The starting design was a nanobody set against 5-hydroxyisourate hydrolase, with all three CDRs touching a surface of strands and loops. Residues are numbered sequentially along each chain, not by an antibody scheme.

Target sequence: MKNNPITTHVLDTSLGKPASGITIELLVQQDNKWRLLSSAVTNEDGRITDWQDNTWYQEKVDEQLFGTYKIVFLLEPYWQQQNLTAFYPSVDINFKLEDTRHHHIPLLLSPYGYSTYRGS

Starting nanobody: QLQLVESGGGLVQAGGSMRLSCAASGFTNIVLIGWHRQAPGKQRELVAKIFLGSPYYDDSVKGRFTISRDNTKNTVYLQMNSLKVEDTAVYYCAAIDDVDDDIRQYWGQGTQVTVSS

Here is the predicted structure of the unmutated complex.
């Protein structure tokens, strides 16, 4: 059983705590189109345990996964739950998977700003 | 034990200068460290941060405040020049530590800065 190769962690930097209940979509670029691979929802620690459908990586060797991906954070319900006005209804992050190492894509989130980087 | 300890706050006249310090202890891999402030009756707001080595400033303090970090001492500084009465607030140090993809944010206790006219 293979470990999840693409993970995330969402931290609300205005509150200083994990961002729970955020729907996240993962897409891969194929034939100049985005194809939805799966989705997940952040838990109380602001992480996903696994993608709802993990067959896209469990049934492939690591090098078959190389490509261009997009991770989409659907934020509007998160802001509405807090009765906040915020700038980002969603955040899309494109990245390349070009090696067999684990790819961690954290989101450091506030109502009017965000930052991301490649984790360890 | 992870700690952020602010120092350097106090009373200063408008137009004056002040330097805040934040000593960080117990952290493994700080990816973001900086300052927020909270004025009476207002929400806490970002002032300045260092994210992966790069400084960023809120528009209200650009050109007046400078953030810097001494990695050998695990200390971040906020040099505040040309202070205005509206800079009066409690200033909080904040840091985000990333240890094996486990990111957590920590706050200091805050230091009061009061700018008198």
């Amino acid at each position: 059983m293979k470990n999840n190769p693409i993970t995330t962690h969402v931290l609300d930097t205005s509150l200083g705590k994990p961002a729970s209940g955020i729907t996240i979509e993962l897409l891969v670029q194929q034939d100049n189109k985005w194809r939805l691979l799966s989705s997940a929802v952040t838990n109380e620690d602001g992480r996903i345990t696994d993608w709802q459908d993990n067959t896209w990586y469990q049934e492939k060797v690591d090098e078959q996964l190389f490509g261009t991906y997009k991770i989409v954070f659907l934020l509007e319900p998160y802001w509405q739950q807090q009765n906040l006005t915020a700038f980002y209804p969603s955040v899309d992050i494109n990245f390349k998977l070009e090696d067999t190492r684990h790819h961690h894509i954290p989101l450091l989130l506030s109502p009017y700003g965000y930052s991301t980087y490649r984790g360890s | 034990q992870l700690q952020l300890v602010e120092s350097g706050g106090g009373l200063v006249q408008a137009g004056g200068s002040m330097r805040l310090s934040c000593a960080a202890s117990g952290f493994t891999n700080i990816v973001l460290i900086g300052w927020h402030r909270q004025a009476p009756g207002k929400q806490r707001e970002l002032v300045a941060k260092i994210f992966l080595g790069s400084p960023y400033y809120d528009d209200s303090v650009k050109g007046r405040f400078t953030i810097s970090r001494d990695n050998t001492k695990n200390t971040v500084y906020l040099q505040m020049n040309s202070l205005k009465v509206e800079d009066t607030a409690v200033y909080y140090c904040a840091a985000i530590d990333d240890v094996d993809d486990d990111i957590r944010q920590y706050w200091g206790q805050g230091t009061q800065v009061t700018v008198s006219s």

The binder's V31 (CDR1) and L52 (CDR2) rested on target Y117, while F51 (CDR2) covered target L108, S115 and Y117. In CDR3, I96 lay against target L11 and L108, and I103 against target H9 and P106. Binder D98, D101 and Q105 supplied hydrogen bonds, and D102 and R104 formed salt bridges with target R47 and D45, respectively. All structures and outcomes here are predictions, with no affinity measurements behind them.

The first mutant, D102E in CDR3, ranked worse than the starting design. The longer side chain was no longer close to the like charge of target D45, but it gave up the salt bridge to R47. Binder D101 also lost its hydrogen bonds to target S120. Keeping the charge was apparently not enough when the reach changed.

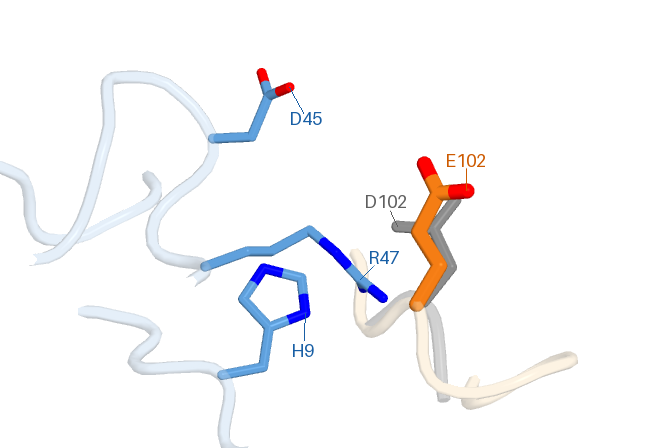
D102E beside target H9, D45 and R47, with the old side chain gray, the new one orange and target residues blue. In every panel, a dashed line is a polar contact in that particular model; the description keeps to bonds found in a majority of the models.

L32I, in CDR1, also ranked worse. Isoleucine settled against target L108, which leucine had only grazed, but binder F51 lost its contact with that residue. The branched side chain may have gained its place at the expense of a more useful neighbor.

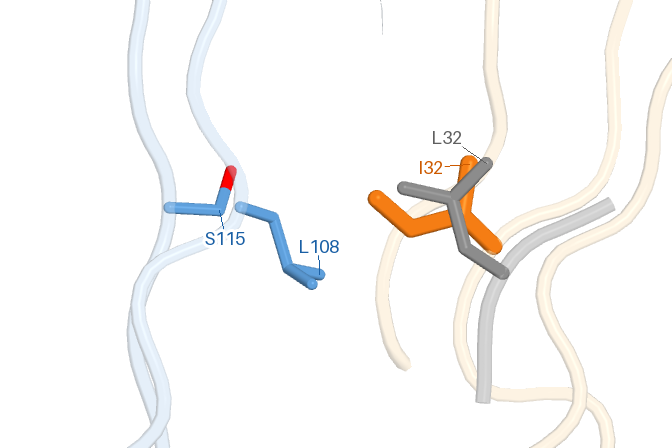
L32I with target L108 and S115.

Shortening a CDR3 side chain by I96V gave a mutant that ranked better and became the current lead. Valine stayed on target L11 and released L108, against which binder L32 now packed. Removing a methylene group plausibly let the loops share this hydrophobic patch more comfortably.

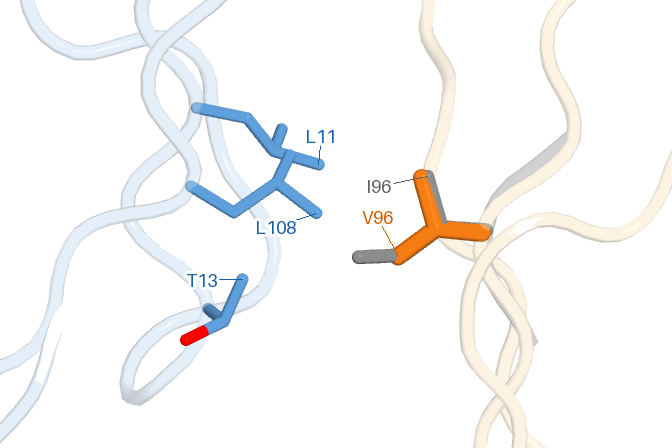
I96V among target L11, T13 and L108.

On this background, D102Q ranked worse. The neutral amide could not reproduce the aspartate's salt bridge to target R47 and merely brushed R47 and H9, suggesting that the ion pair mattered.

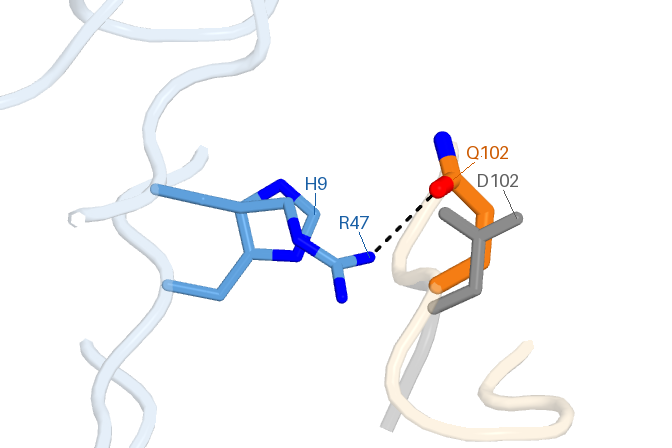
D102Q next to target H9 and R47.

The double mutant F51L+D101G ranked worse than the current lead. Leucine retained target S115 but not L108 or Y117. Glycine kept the backbone hydrogen bonds to target H9 and R47 and added one to H104, yet lost the aspartate's packing and its bonds to S120. This comparison alone could not apportion the cost.

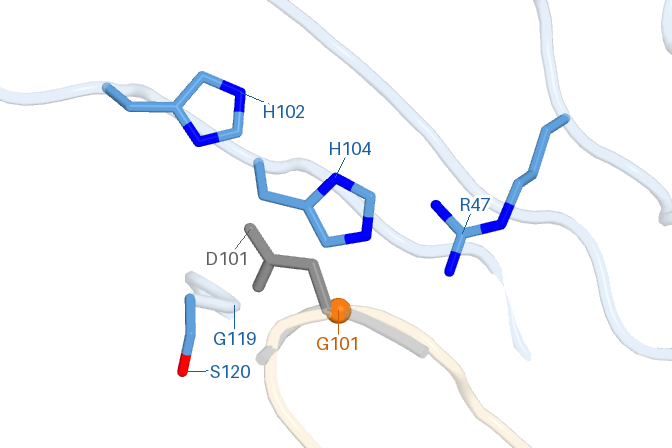
D101G with target R47, H102, H104 and S120.

D98I+D102N ranked far worse. It removed the carboxylates that had hydrogen-bonded to target Y117 and paired with target R47. The binder could not be placed reliably, so the new contacts were unknown, and the loss of these polar anchors was only a possible explanation.

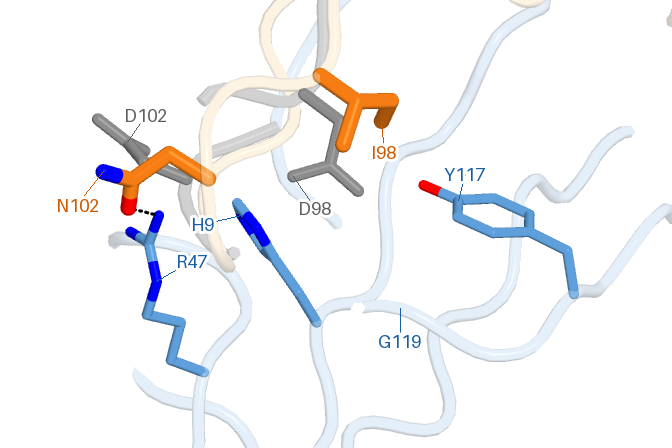
D98I+D102N with target H9, R47, Y117 and G119.

Taken alone, F51L ranked worse. Leucine again touched only target S115, where phenylalanine had also reached L108 and Y117. This mutation was thus harmful by itself, probably because spanning the patch required a broad aromatic ring.

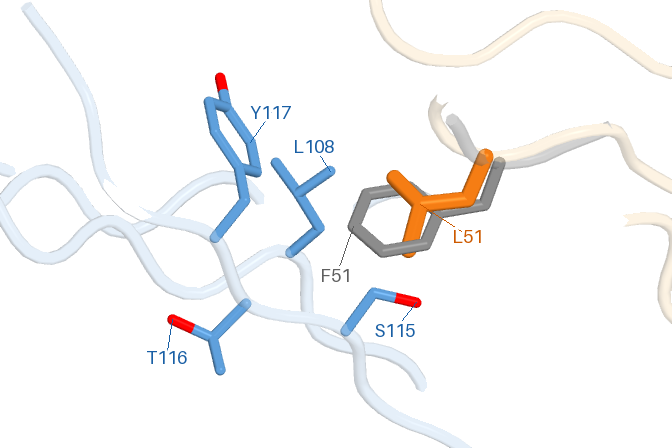
F51L facing target L108, S115, T116 and Y117.

D98E left the ranking about the same and was not retained. Glutamate preserved the hydrogen bond to target Y117, packed against that residue and reached S120 with further hydrogen bonds. Meanwhile, binder D101 traded bonds to target H9 and the S120 backbone for a salt bridge to R47 and a backbone bond to H104. The polar network seemed to rearrange without net benefit.

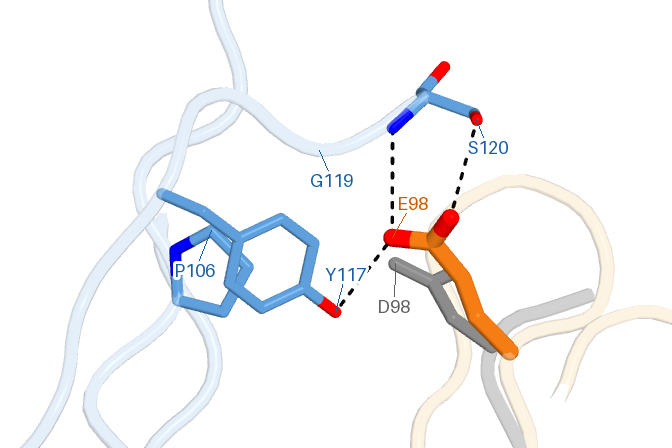
D98E near target P106, Y117, G119 and S120.

L32Q+D101N ranked better, and both mutations joined I96V in the current lead. Glutamine still lay on target L108, and asparagine reproduced the aspartate's contacts with target H9, R47, H104 and S120. The only addition was the binder's framework residue W107 meeting target G16. These contacts did little to explain the gain, and neither mutation could be credited separately.

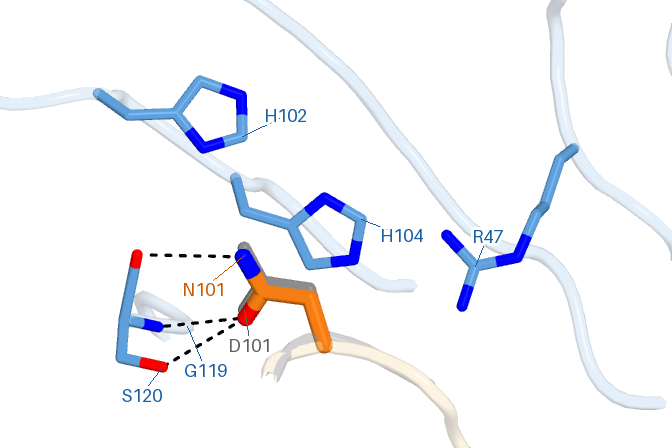
D101N with target R47, H102, H104 and S120.

With R104K, the ranking was essentially unchanged, and the current lead stood. Lysine lost the salt bridge to target D45 and only skimmed L11, while binder N101 lost a hydrogen bond to target S120. This ion pair appeared more dispensable than that of binder D102.

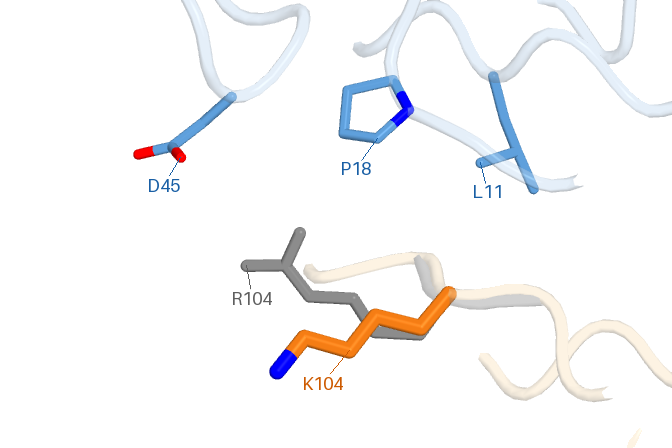
R104K alongside target L11, P18 and D45.

I103E likewise ranked about level and was not carried forward. Glutamate remained against target H9 and P106 and hydrogen-bonded to H9, H104 and Y117. However, its backbone bond to H9 disappeared, as did binder N101's bonds to target H9 and the S120 side chain. These losses, with the cost of desolvating a charge, may have offset the gains.

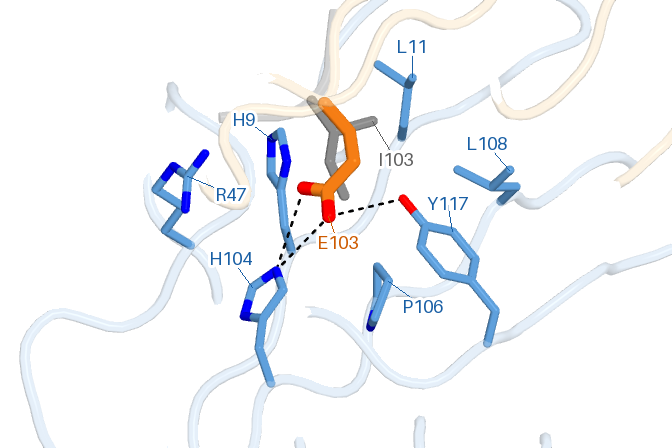
I103E amid target H9, H104, P106 and Y117.

At the same position, I103M ranked better and entered the current lead. Methionine kept the backbone bond to target H9 and the packing on H9 and P106, and extended to L11, L108 and Y117. Binder V96 regained target L108, although binder N101 lost some contact with target H9 and S120. The long, flexible side chain probably filled a largely hydrophobic recess that isoleucine had only partly occupied.

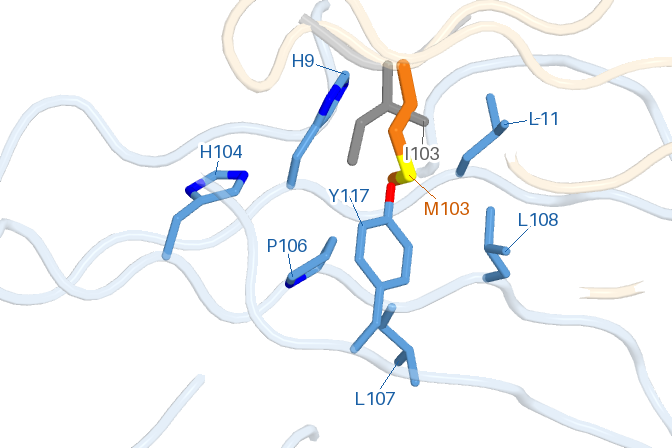
I103M amid target H9, L11, P106, L108 and Y117.

M103S ranked worse than this new lead. Serine offered a hydrogen bond to target H9 but none of methionine's packing, and binder V96 came away from target L108. A small polar group evidently could not compensate for the vacated space.

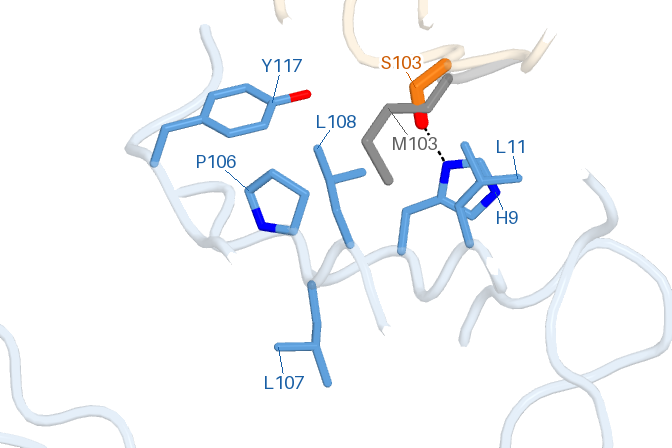
M103S with target H9, L11, P106, L108 and Y117.

The pair V31R+D102E also ranked worse. Arginine lay on target Y117 as valine had, glutamate this time kept the salt bridge to target R47, and binder N101 regained packing on target S120. The contacts therefore did not explain the decline, although D102E had also been unfavorable in the starting design.

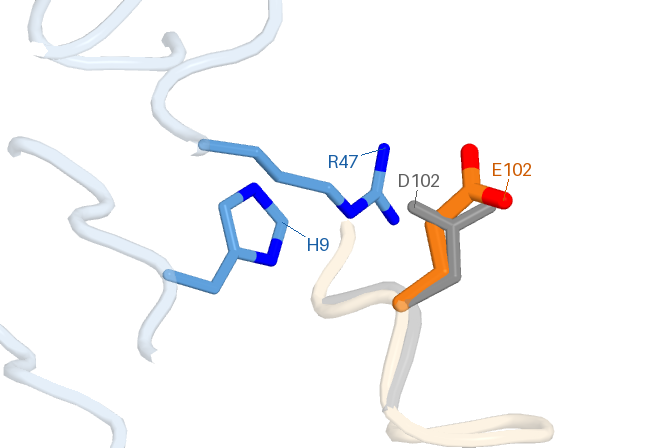
D102E beside target H9 and R47.

In CDR2, F51N produced a mutant that ranked worse. A hydrogen bond to target S115 replaced the ring's packing across L108, S115 and Y117. Binder K49, M103 and W107 also lost contacts with target S115, Y117 and G16, respectively, suggesting that the ring helped seat the wider interface.

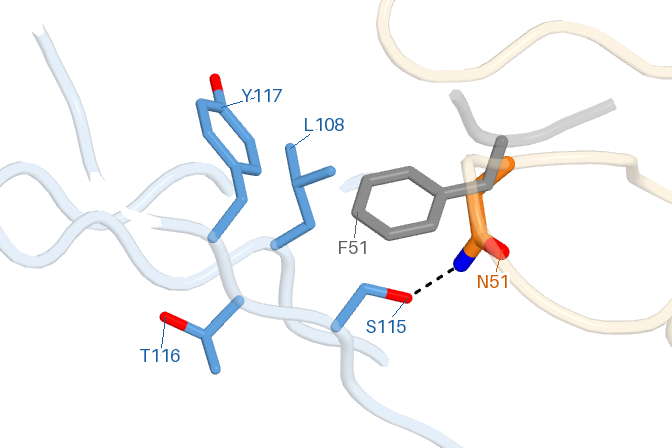
F51N facing target L108, S115, T116 and Y117.

N101S+D102P ranked far worse. The hydrogen bonds to target R47 and S120, the packing on H104 and the R47 salt bridge all gave way to glancing contacts. Proline restricts the backbone and may have distorted CDR3, but its effect could not be separated from that of serine.

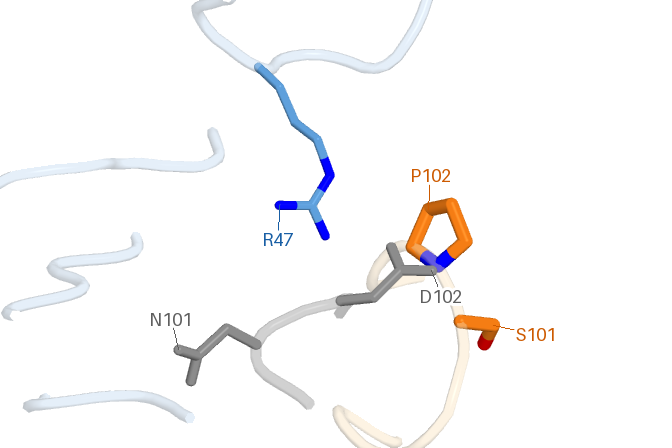
N101S+D102P near target R47, with the old binder laid onto the new pose.

M103T+Q105L ranked far worse as well. Methionine had packed widely between target H9 and Y117, and glutamine had bonded to the target T13 backbone while touching T13 and G16. Threonine is shorter and leucine has no side-chain amide, so both roles may have been lost, but no dependable pose emerged to confirm this.

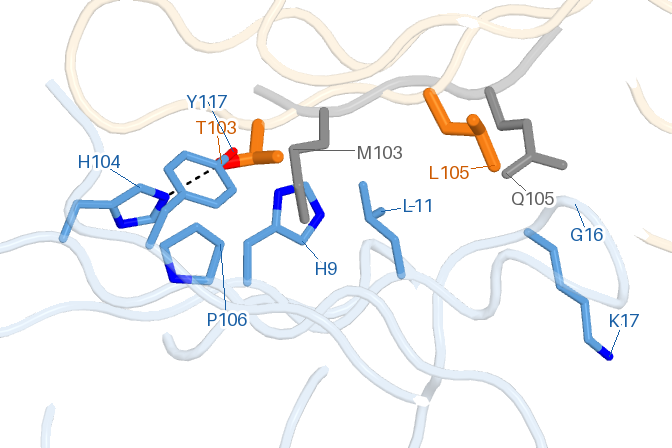
M103T+Q105L with target H9, L11, G16, P106 and Y117.

The best design overall was L32Q+I96V+D101N+I103M, which ranked far better than the starting nanobody and had a confidently predicted interface.

Final sequence: QLQLVESGGGLVQAGGSMRLSCAASGFTNIVQIGWHRQAPGKQRELVAKIFLGSPYYDDSVKGRFTISRDNTKNTVYLQMNSLKVEDTAVYYCAAVDDVDNDMRQYWGQGTQVTVSS

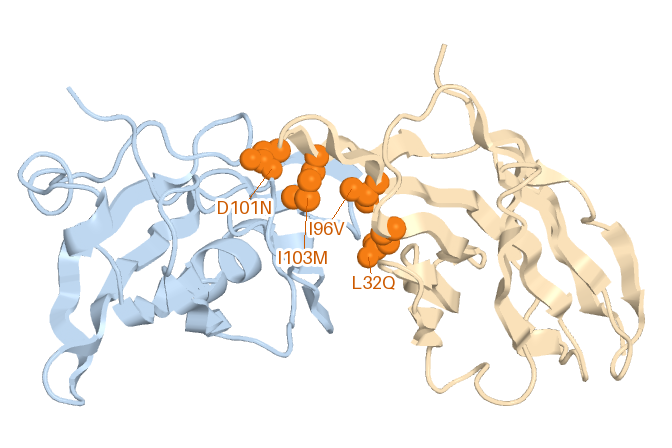
The final complex, with the target pale blue, the binder pale orange and side chains that differ from the start as orange spheres.

Taken together, the predictions favored a binder that covered the largely hydrophobic surface of target L11, P106, L108 and Y117 with well-fitted side chains: an aromatic ring at binder position 51, a long, flexible nonpolar residue at 103 and a compact valine at 96. Beside this patch, they favored aspartate at 102, paired with target R47, and accommodated either acid at 98, bonded to target Y117. Asparagine at 101, contacting target R47, H104 and S120, was favored together with glutamine at 32, whereas the salt bridge from binder R104 seemed optional. The changes to avoid, by these predictions, were replacing the ring at 51 with a smaller side chain, shrinking 103 to a small polar residue, placing isoleucine at 32, and lengthening or neutralizing the aspartate at 102. Additional hydrogen bonds did not by themselves ensure better predicted binding.